The target is D-dopachrome decarboxylase: MPFLDLESNLPAERFPEEFVKKLCSTAAQALGKPEERVNVSIRPGLPMLIGGSMTPCVQLLISSIGVVGTAEQNKGHSAKFFEFLTRELKLPEDRIILRFFPLETWQVGKKGTVMTFL

The starting binder is a nanobody, numbered sequentially along its chain: DVQLVESGGGLVQAGGSLRLSCAASGFTFSKTVMYWGRQAPGKGREWVSGIFNGGSFKAYAKSVKGRFTISRDNAKNTLYLQMNNLKPEDTALYYCARMHPTPDELEYWGQGTQVTVSS

Backbone model:
């Protein structure tokens, strides 16, 4: 079950519904997960610095049960998410940071329990 | 129509000071992240400083930190850059810009104001 949390200093108008749908689809393909299990949230308009600069930037947090546990896996994911973000947001690569967080089933709560028991 | 009009440039000796102004209209200034940038002759554009909507969150390029101060007056729709201890390397055309909602624009740069620092 992937979770994508995008933070940016770009205004909300840069993240229309179409962008969110494309991010879901891209994440499903990159992580090898069903698109209906991908969870996306966008937090635009934030005060942010990357590399000491306030110019347009984005940070994407990618959390998932499985598939993000090794450097080799994440290298492949990084390439796909960077290609998407640079294309869709027209940002240089040095204005994008990805963070990968492997999750265990007991770390994800759903239906009043944890994914370990679902 | 969005307009950004820079002023306050001029010729100054090294070590001197200048205060730039940028008059903004055609958008909600108080809800917009604002920047100063500059372009020296024969060089690309360089981001100089940025200031968030409320005016207290600010950032500076390494080359100007400690010498330049960005500020804004949301009641007057005006952006400022106080430039102290000017160096010949600061010679450039200075532009104000806003963070633009569309990806295809260069953030509505005005005509700029020339700053020339003599040694």
């Amino acid at each position: 079950m992937p979770f994508l949390d995008l933070e940016s200093n770009l205004p909300a108008e840069r993240f229309p519904e179409e962008f969110v749908k494309k991010l879901c689809s891209t994440a499903a393909q990159a992580l090898g997960k069903p698109e209906e299990r991908v969870n996306v949230s966008i937090r635009p308009g934030l005060p942010m610095l990357i590399g000491g600069s306030m110019t347009p930037c984005v940070q994407l947090l990618i959390s998932s049960i499985g598939v993000v546990g090794t450097a080799e896996q994440n290298k492949g994911h990084s390439a796909k998410f960077f290609e998407f973000l640079t294309r869709e947001l027209k940002l240089p690569e040095d204005r994008i940071i990805l963070r990968f967080f492997p999750l265990e089933t007991w770390q994800v709560g759903k239906k009043g329990t944890v994914m370990t028991f679902l | 129509d969005v307009q950004l009009v820079e002023s306050g440039g001029g010729l100054v000796q090294a070590g001197g000071s200048l205060r730039l102004s940028c008059a903004a209209s055609g958008f909600t200034f108080s809800k917009t992240v604002m920047y100063w940038g500059r372009q020296a002759p024969g060089k690309g554009r360089e981001w100089v400083s940025g200031i968030f909507n409320g005016g207290s969150f600010k950032a500076y390029a390494k080359s100007v930190k400690g010498r330049f101060t960005i500020s804004r007056d949301n009641a007057k729709n005006t952006l400022y850059l106080q430039m102290n201890n000017l160096k010949p390397e600061d010679t450039a055309l200075y532009y104000c810009a806003r963070m633009h909602p569309t990806p295809d624009e260069l953030e509505y740069w005005g005509q700029g104001t020339q700053v020339t620092v003599s040694s």

No experiment stands behind these structures or outcomes; all are computed predictions.

Problem: The binder's Tyr35 hydrogen-bonds to the backbone of target Met54 and rests against Thr55. Binder Gly50 grazes that methionine, and binder Met99 lies against target Asn9, Leu10, Pro11 and Pro56. If we introduce Tyr35 to Leu, Gly50 to Met and Met99 to Leu, should we expect improvement?

Solution: No, expect a decline. The variant has no reliably modelled pose, so contacts cannot tell us which edit is responsible. The starting design remains the incumbent, our best so far.

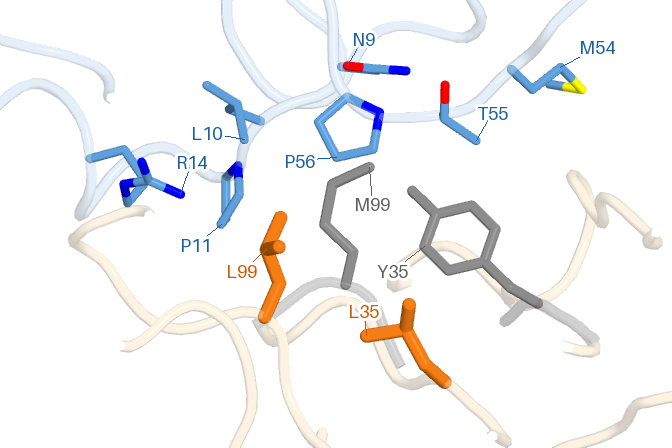
Met99 to Leu and Tyr35 to Leu near target Leu10 and Met54, with old side chains gray, new ones orange and target residues blue. Only one of the repeated predictions is pictured each time, with dashes for its possible hydrogen bonds; some don't hold up in repeat predictions, and the text doesn't count them.

Problem: In the binder, Val33 of CDR1 presses on target Met54, while Met99 and Thr102 of CDR3 respectively cover the target's Leu10 patch and brush its Arg14. Do Val33 to Ile, Met99 to Val and Thr102 to Ser make a weaker binder?

Solution: Not weaker; it is predicted to be stronger, and becomes the incumbent. Ile33 skims target Asn9, Leu46 and Met54, Val99 sits against target Leu10 and Pro11, and Ser102 has no steady partner. Binder Tyr35 and Leu106 gain packing on target Met54 and Pro56 respectively, though some other contacts go. The nonpolar surfaces may fit better, but no single edit can take the credit.

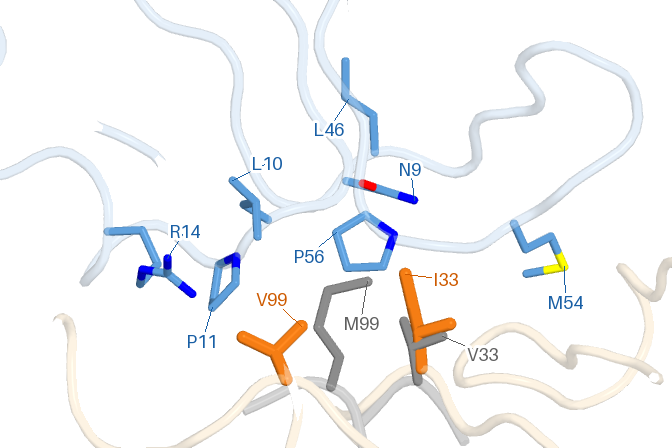
Met99 to Val and Val33 to Ile beside target Leu10, Pro11 and Met54.

Problem: The binder's Tyr35, in CDR1, now leans on target Met54 and Thr55 and keeps its hydrogen bond. How does Tyr35 to Ala affect recognition?

Solution: Predicted recognition suffers greatly, and no dependable pose emerges. Alanine's lone methyl group probably leaves a gap where the ring meets the target.

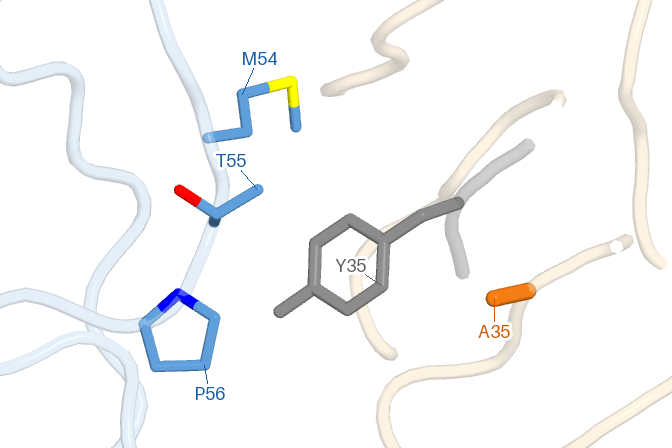
Tyr35 to Ala beside target Met54, Thr55 and Pro56.

Problem: In the binder's CDR2, Phe52 covers target Leu46 and Pro47, while binder Gly54 makes no lasting contact. Binder Val99 meets target Leu10 and Pro11. Is a variant with Phe52 to Thr, Gly54 to Asn and Val99 to Gln predicted to bind more strongly?

Solution: No, it is predicted to bind far more weakly, with no convincing pose. Making two nonpolar contacts more polar is a plausible cause, although this round cannot separate the edits.

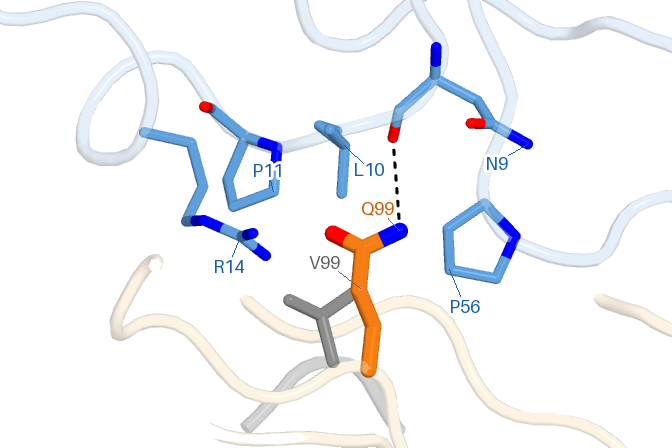
Val99 to Gln near target Asn9, Leu10 and Pro11.

Problem: Binder Ile51 grazes target Met54, binder Val99 rests on target Leu10 and Pro11, and binder Glu107 lies against target Pro56. Are Ile51 to Val, Val99 to Met and Glu107 to Met likely to make the binder stickier?

Solution: Yes, it is predicted to be much stickier, and all three edits pass into the incumbent. Val51 still grazes target Met54, Met99 reaches target Asn9, Leu10 and Pro56, and Met107 keeps the Pro56 contact. Binder Ile33 also settles against target Met54. Methionine may suit a proline ring better than charged glutamate does, but that edit is not tested alone.

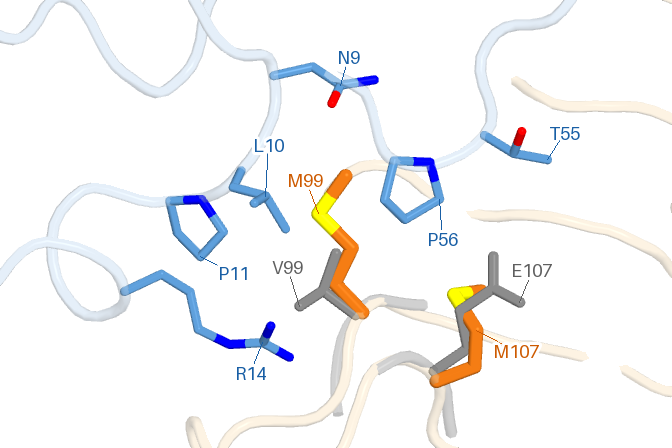
Val99 to Met and Glu107 to Met around target Leu10 and Pro56.

Problem: The binder's Gly50 and Asp104 lightly touch target Met54 and Lys90 respectively, and its Phe52 covers target Leu46 and Pro47. Should we prioritize Gly50 to Glu, Phe52 to Glu and Asp104 to Phe?

Solution: No, deprioritize them; computed binding falls steeply and the pose is uncertain. Burying carboxylates against a nonpolar loop means stripping away their water, which may explain the loss, though the new phenylalanine could contribute.

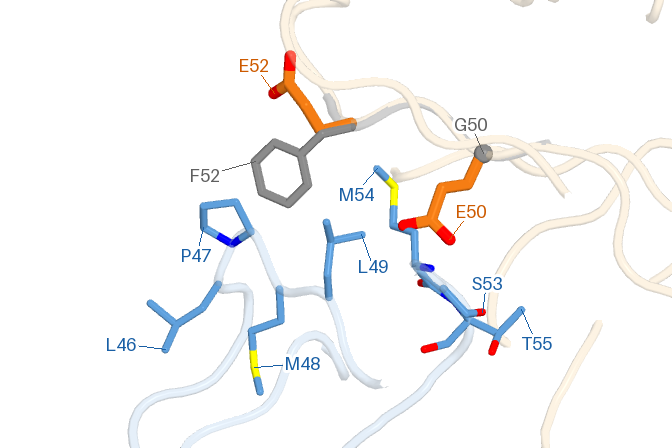
Phe52 to Glu and Gly50 to Glu, laid onto the incumbent's pose, near target Leu46, Pro47 and Met54.

Problem: Binder Val51 and Lys58 both brush target Met54, and binder Phe52 sits on target Leu46 and Pro47. With Val51 to Ile, Phe52 to Thr and Lys58 to Thr, should we expect improvement?

Solution: No, expect a large decline. Ile51 and Thr58 keep their glancing contacts, but Thr52 holds only target Pro47. The missing ring is the likeliest cause, since threonine seems too short to reach Leu46 as well.

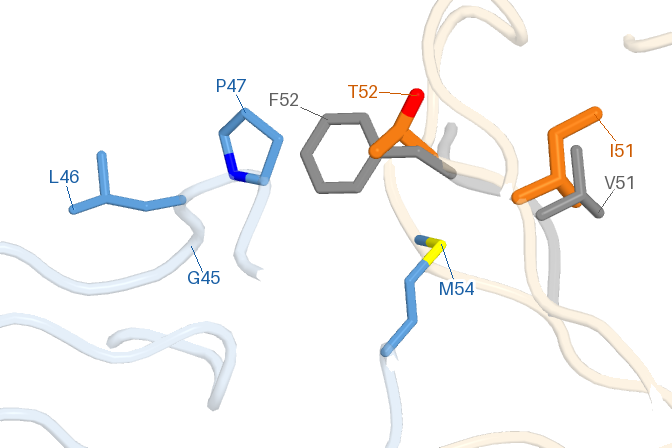
Phe52 to Thr and Val51 to Ile beside target Leu46, Pro47 and Met54.

Problem: Binder Phe52 covers target Leu46 and Pro47, and its CDR2 partner Phe57 spans target Pro47, Met48, Leu49 and Met54. The backbone of binder Ser102 hydrogen-bonds to target Arg14. Do Phe52 to Met, Phe57 to Met and Ser102 to Pro weaken the binder?

Solution: Yes, a far weaker binder is predicted, with no trustworthy pose. Flexible methionines may replace flat rings poorly, and proline may distort CDR3.

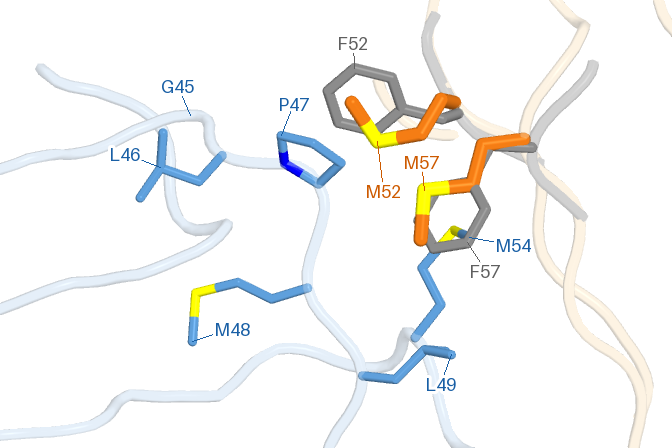
Phe57 to Met and Phe52 to Met along target Gly45 through Leu49 and Met54.

Problem: Take binder Phe57 alone, lying across target Pro47, Met48, Leu49 and Met54. What does Phe57 to Val do to recognition?

Solution: Modelled recognition suffers badly, and the binder cannot be placed with confidence. Valine is also hydrophobic, so the position apparently needs size or shape as well.

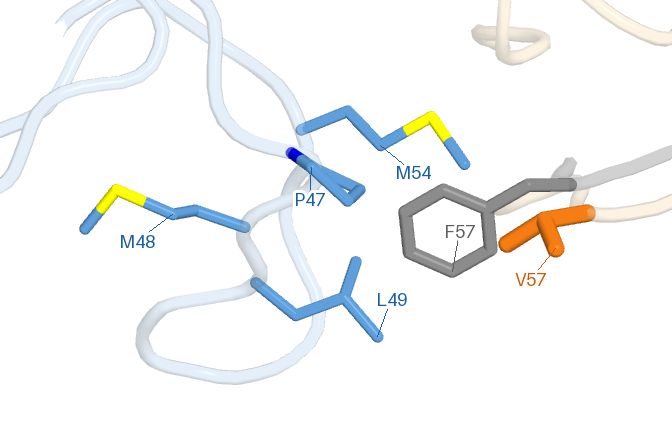
Phe57 to Val facing target Pro47, Met48, Leu49 and Met54.

Problem: Pro103, in the binder's CDR3, only skims target Arg14 and Lys90. Is the Pro103 to Glu variant predicted to bind more strongly?

Solution: No, it is predicted to bind more weakly. Glu103 brushes target Glu13, Arg14, Pro16 and Lys90, while binder Ser102 loses its backbone hydrogen bond to that arginine. Proline may hold the loop in a shape that supports the bond.

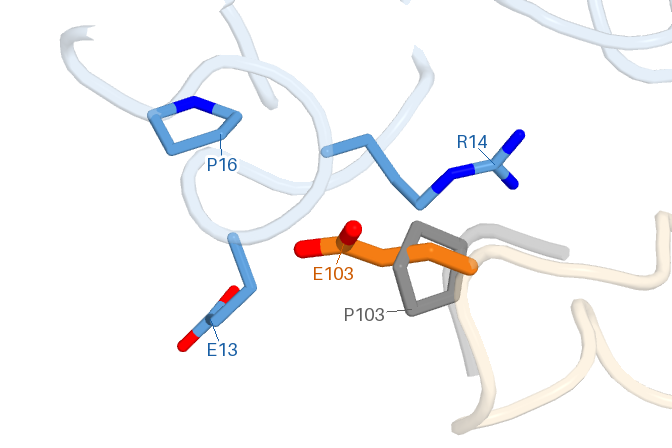
Pro103 to Glu near target Glu13, Arg14 and Pro16.

Problem: Return to binder Tyr35, which hydrogen-bonds to the target's Met54 backbone and nestles against Met54 and Thr55. Is Tyr35 to Leu by itself likely to make the binder stickier?

Solution: No, predicted binding is about unchanged, and the incumbent keeps tyrosine. Leu35 presses on target Met54 without the hydrogen bond, while binder Trp47 and Met99 pick up target Met54 and Pro11 respectively. Nonpolar bulk seems to matter more here than the bond.

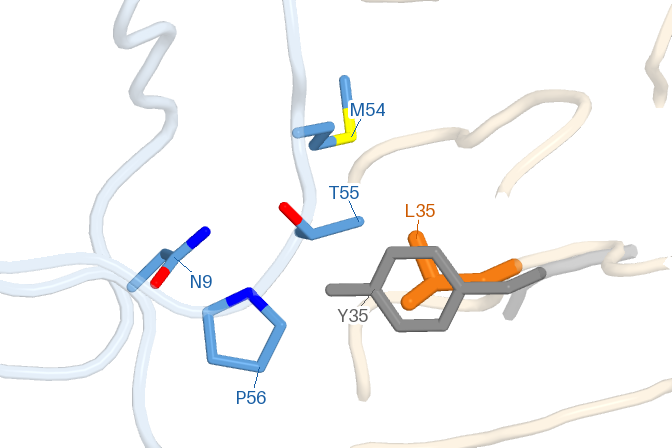
Tyr35 to Leu beside target Met54 and Thr55.

Problem: The same binder tyrosine still holds target Met54 and Thr55. Should we prioritize Tyr35 to Glu?

Solution: No, expected binding falls sharply. Glu35 touches target Thr55 but loses both packing and hydrogen bond at Met54. Since leucine also lacks that bond and is tolerated, the lost packing and a charge in nonpolar surroundings are likelier causes.

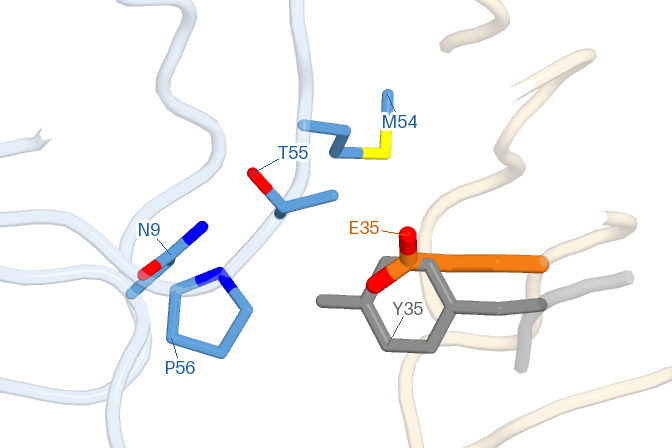
Tyr35 to Glu beside target Met54 and Thr55.

Problem: The binder's Phe52 and Phe57 together cover target Leu46 through Leu49 and Met54, while its Pro103 skims target Arg14 and Lys90. If we introduce Phe52 to Val, Phe57 to Met and Pro103 to Gln, should we expect improvement?

Solution: No, expect a steep decline. Met57 keeps the ring's partners, and Gln103 hydrogen-bonds to the target's Arg14 backbone and meets its Pro16. However, Val52 loses target Leu46, and binder Ile33 loses its packing on target Met54. The new bond apparently cannot offset poorer nonpolar packing.

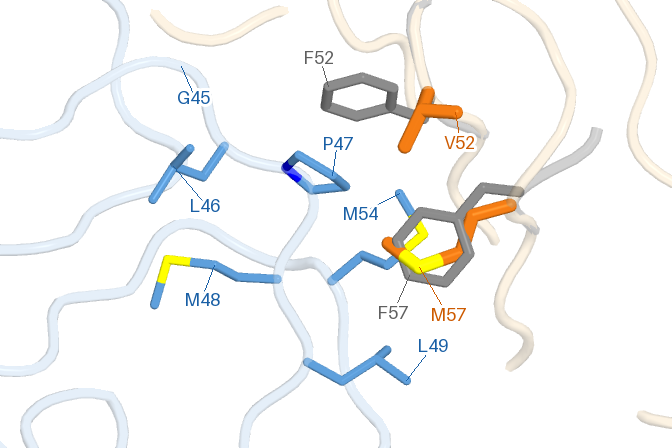
Phe57 to Met and Phe52 to Val near target Leu46, Pro47 and Met54.

Problem: The incumbent's Met99 lies against target Asn9, Leu10 and Pro56. Does Met99 to Val make a weaker binder?

Solution: Not weaker; it is computed to be stronger, and becomes the incumbent. Val99 rests on target Leu10 and Pro11, where a compact, branched side chain may fit with less loss of freedom. This suggests that the fifth round's gain comes from Val51, Met107 or both.

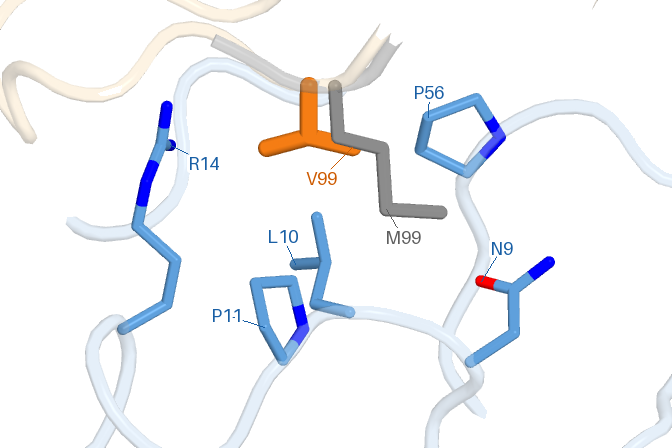
Met99 to Val among target Asn9, Leu10, Pro11 and Pro56.

Problem: Binder Phe57 still spans target Pro47, Met48, Leu49 and Met54. How does Phe57 to Ile affect recognition?

Solution: Predicted recognition suffers greatly. Ile57 retains target Pro47 and Met54 but loses Met48 and Leu49, probably because a branched chain cannot match the ring's breadth.

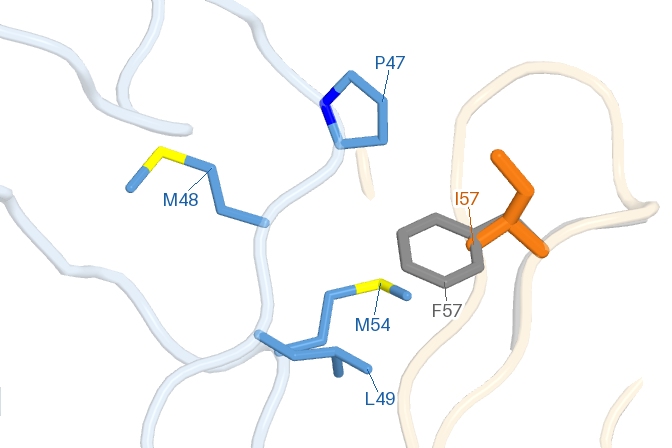
Phe57 to Ile facing target Pro47, Met48, Leu49 and Met54.

Problem: Binder Phe52 now covers target Gly45, Leu46 and Pro47, binder Val99 meets target Leu10 and Pro11, and the backbone of binder His100 hydrogen-bonds to target Arg14. Are Phe52 to Thr, Val99 to Gln and His100 to Thr predicted to strengthen binding?

Solution: No, predicted binding is far weaker. Gln99 hydrogen-bonds to the target's Asn9 backbone and contacts its Leu10, Pro11 and Pro56. Yet Thr52 keeps only target Pro47, and binder Thr100 and Glu105 no longer bond to target Arg14. Either loss could outweigh the gain.

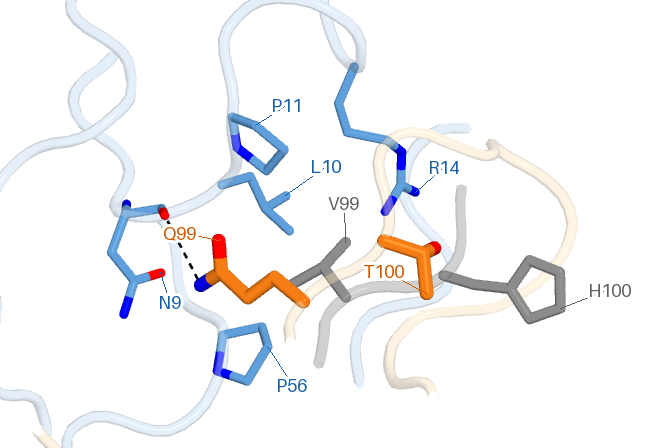
Val99 to Gln and His100 to Thr near target Asn9, Pro11 and Arg14.

The best design overall is the incumbent from the fourteenth round: DVQLVESGGGLVQAGGSLRLSCAASGFTFSKTIMYWGRQAPGKGREWVSGVFNGGSFKAYAKSVKGRFTISRDNAKNTLYLQMNNLKPEDTALYYCARVHPSPDELMYWGQGTQVTVSS

It carries Val33 to Ile, Ile51 to Val, Met99 to Val, Thr102 to Ser and Glu107 to Met. Its interface is confidently modelled, and its predicted binding is far better than the start's.

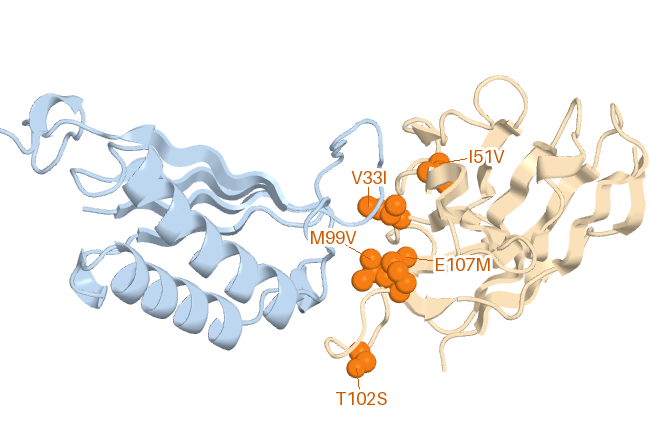
The whole final complex, with the target pale blue, the binder pale orange and side chains that differ from the start as orange spheres.

What does this target want from a binder? The predictions favor phenylalanines at binder positions 52 and 57, covering the target's Gly45 through Leu49 and Met54; every variant that replaces either fares far worse. They favor nonpolar bulk against target Met54, with Tyr or Leu at binder position 35 and Ile33 alongside.

In CDR3, they favor valine over methionine at 99, against target Leu10 and Pro11. With less direct support, they favor nonpolar Leu106 and Met107 on target Pro56, and a loop that keeps Pro103 and offers target Arg14 backbone hydrogen bonds from binder positions 100, 102 and 105. They argue against shrinking the two phenylalanines, placing alanine or glutamate at 35, and trading nonpolar packing for an extra hydrogen bond.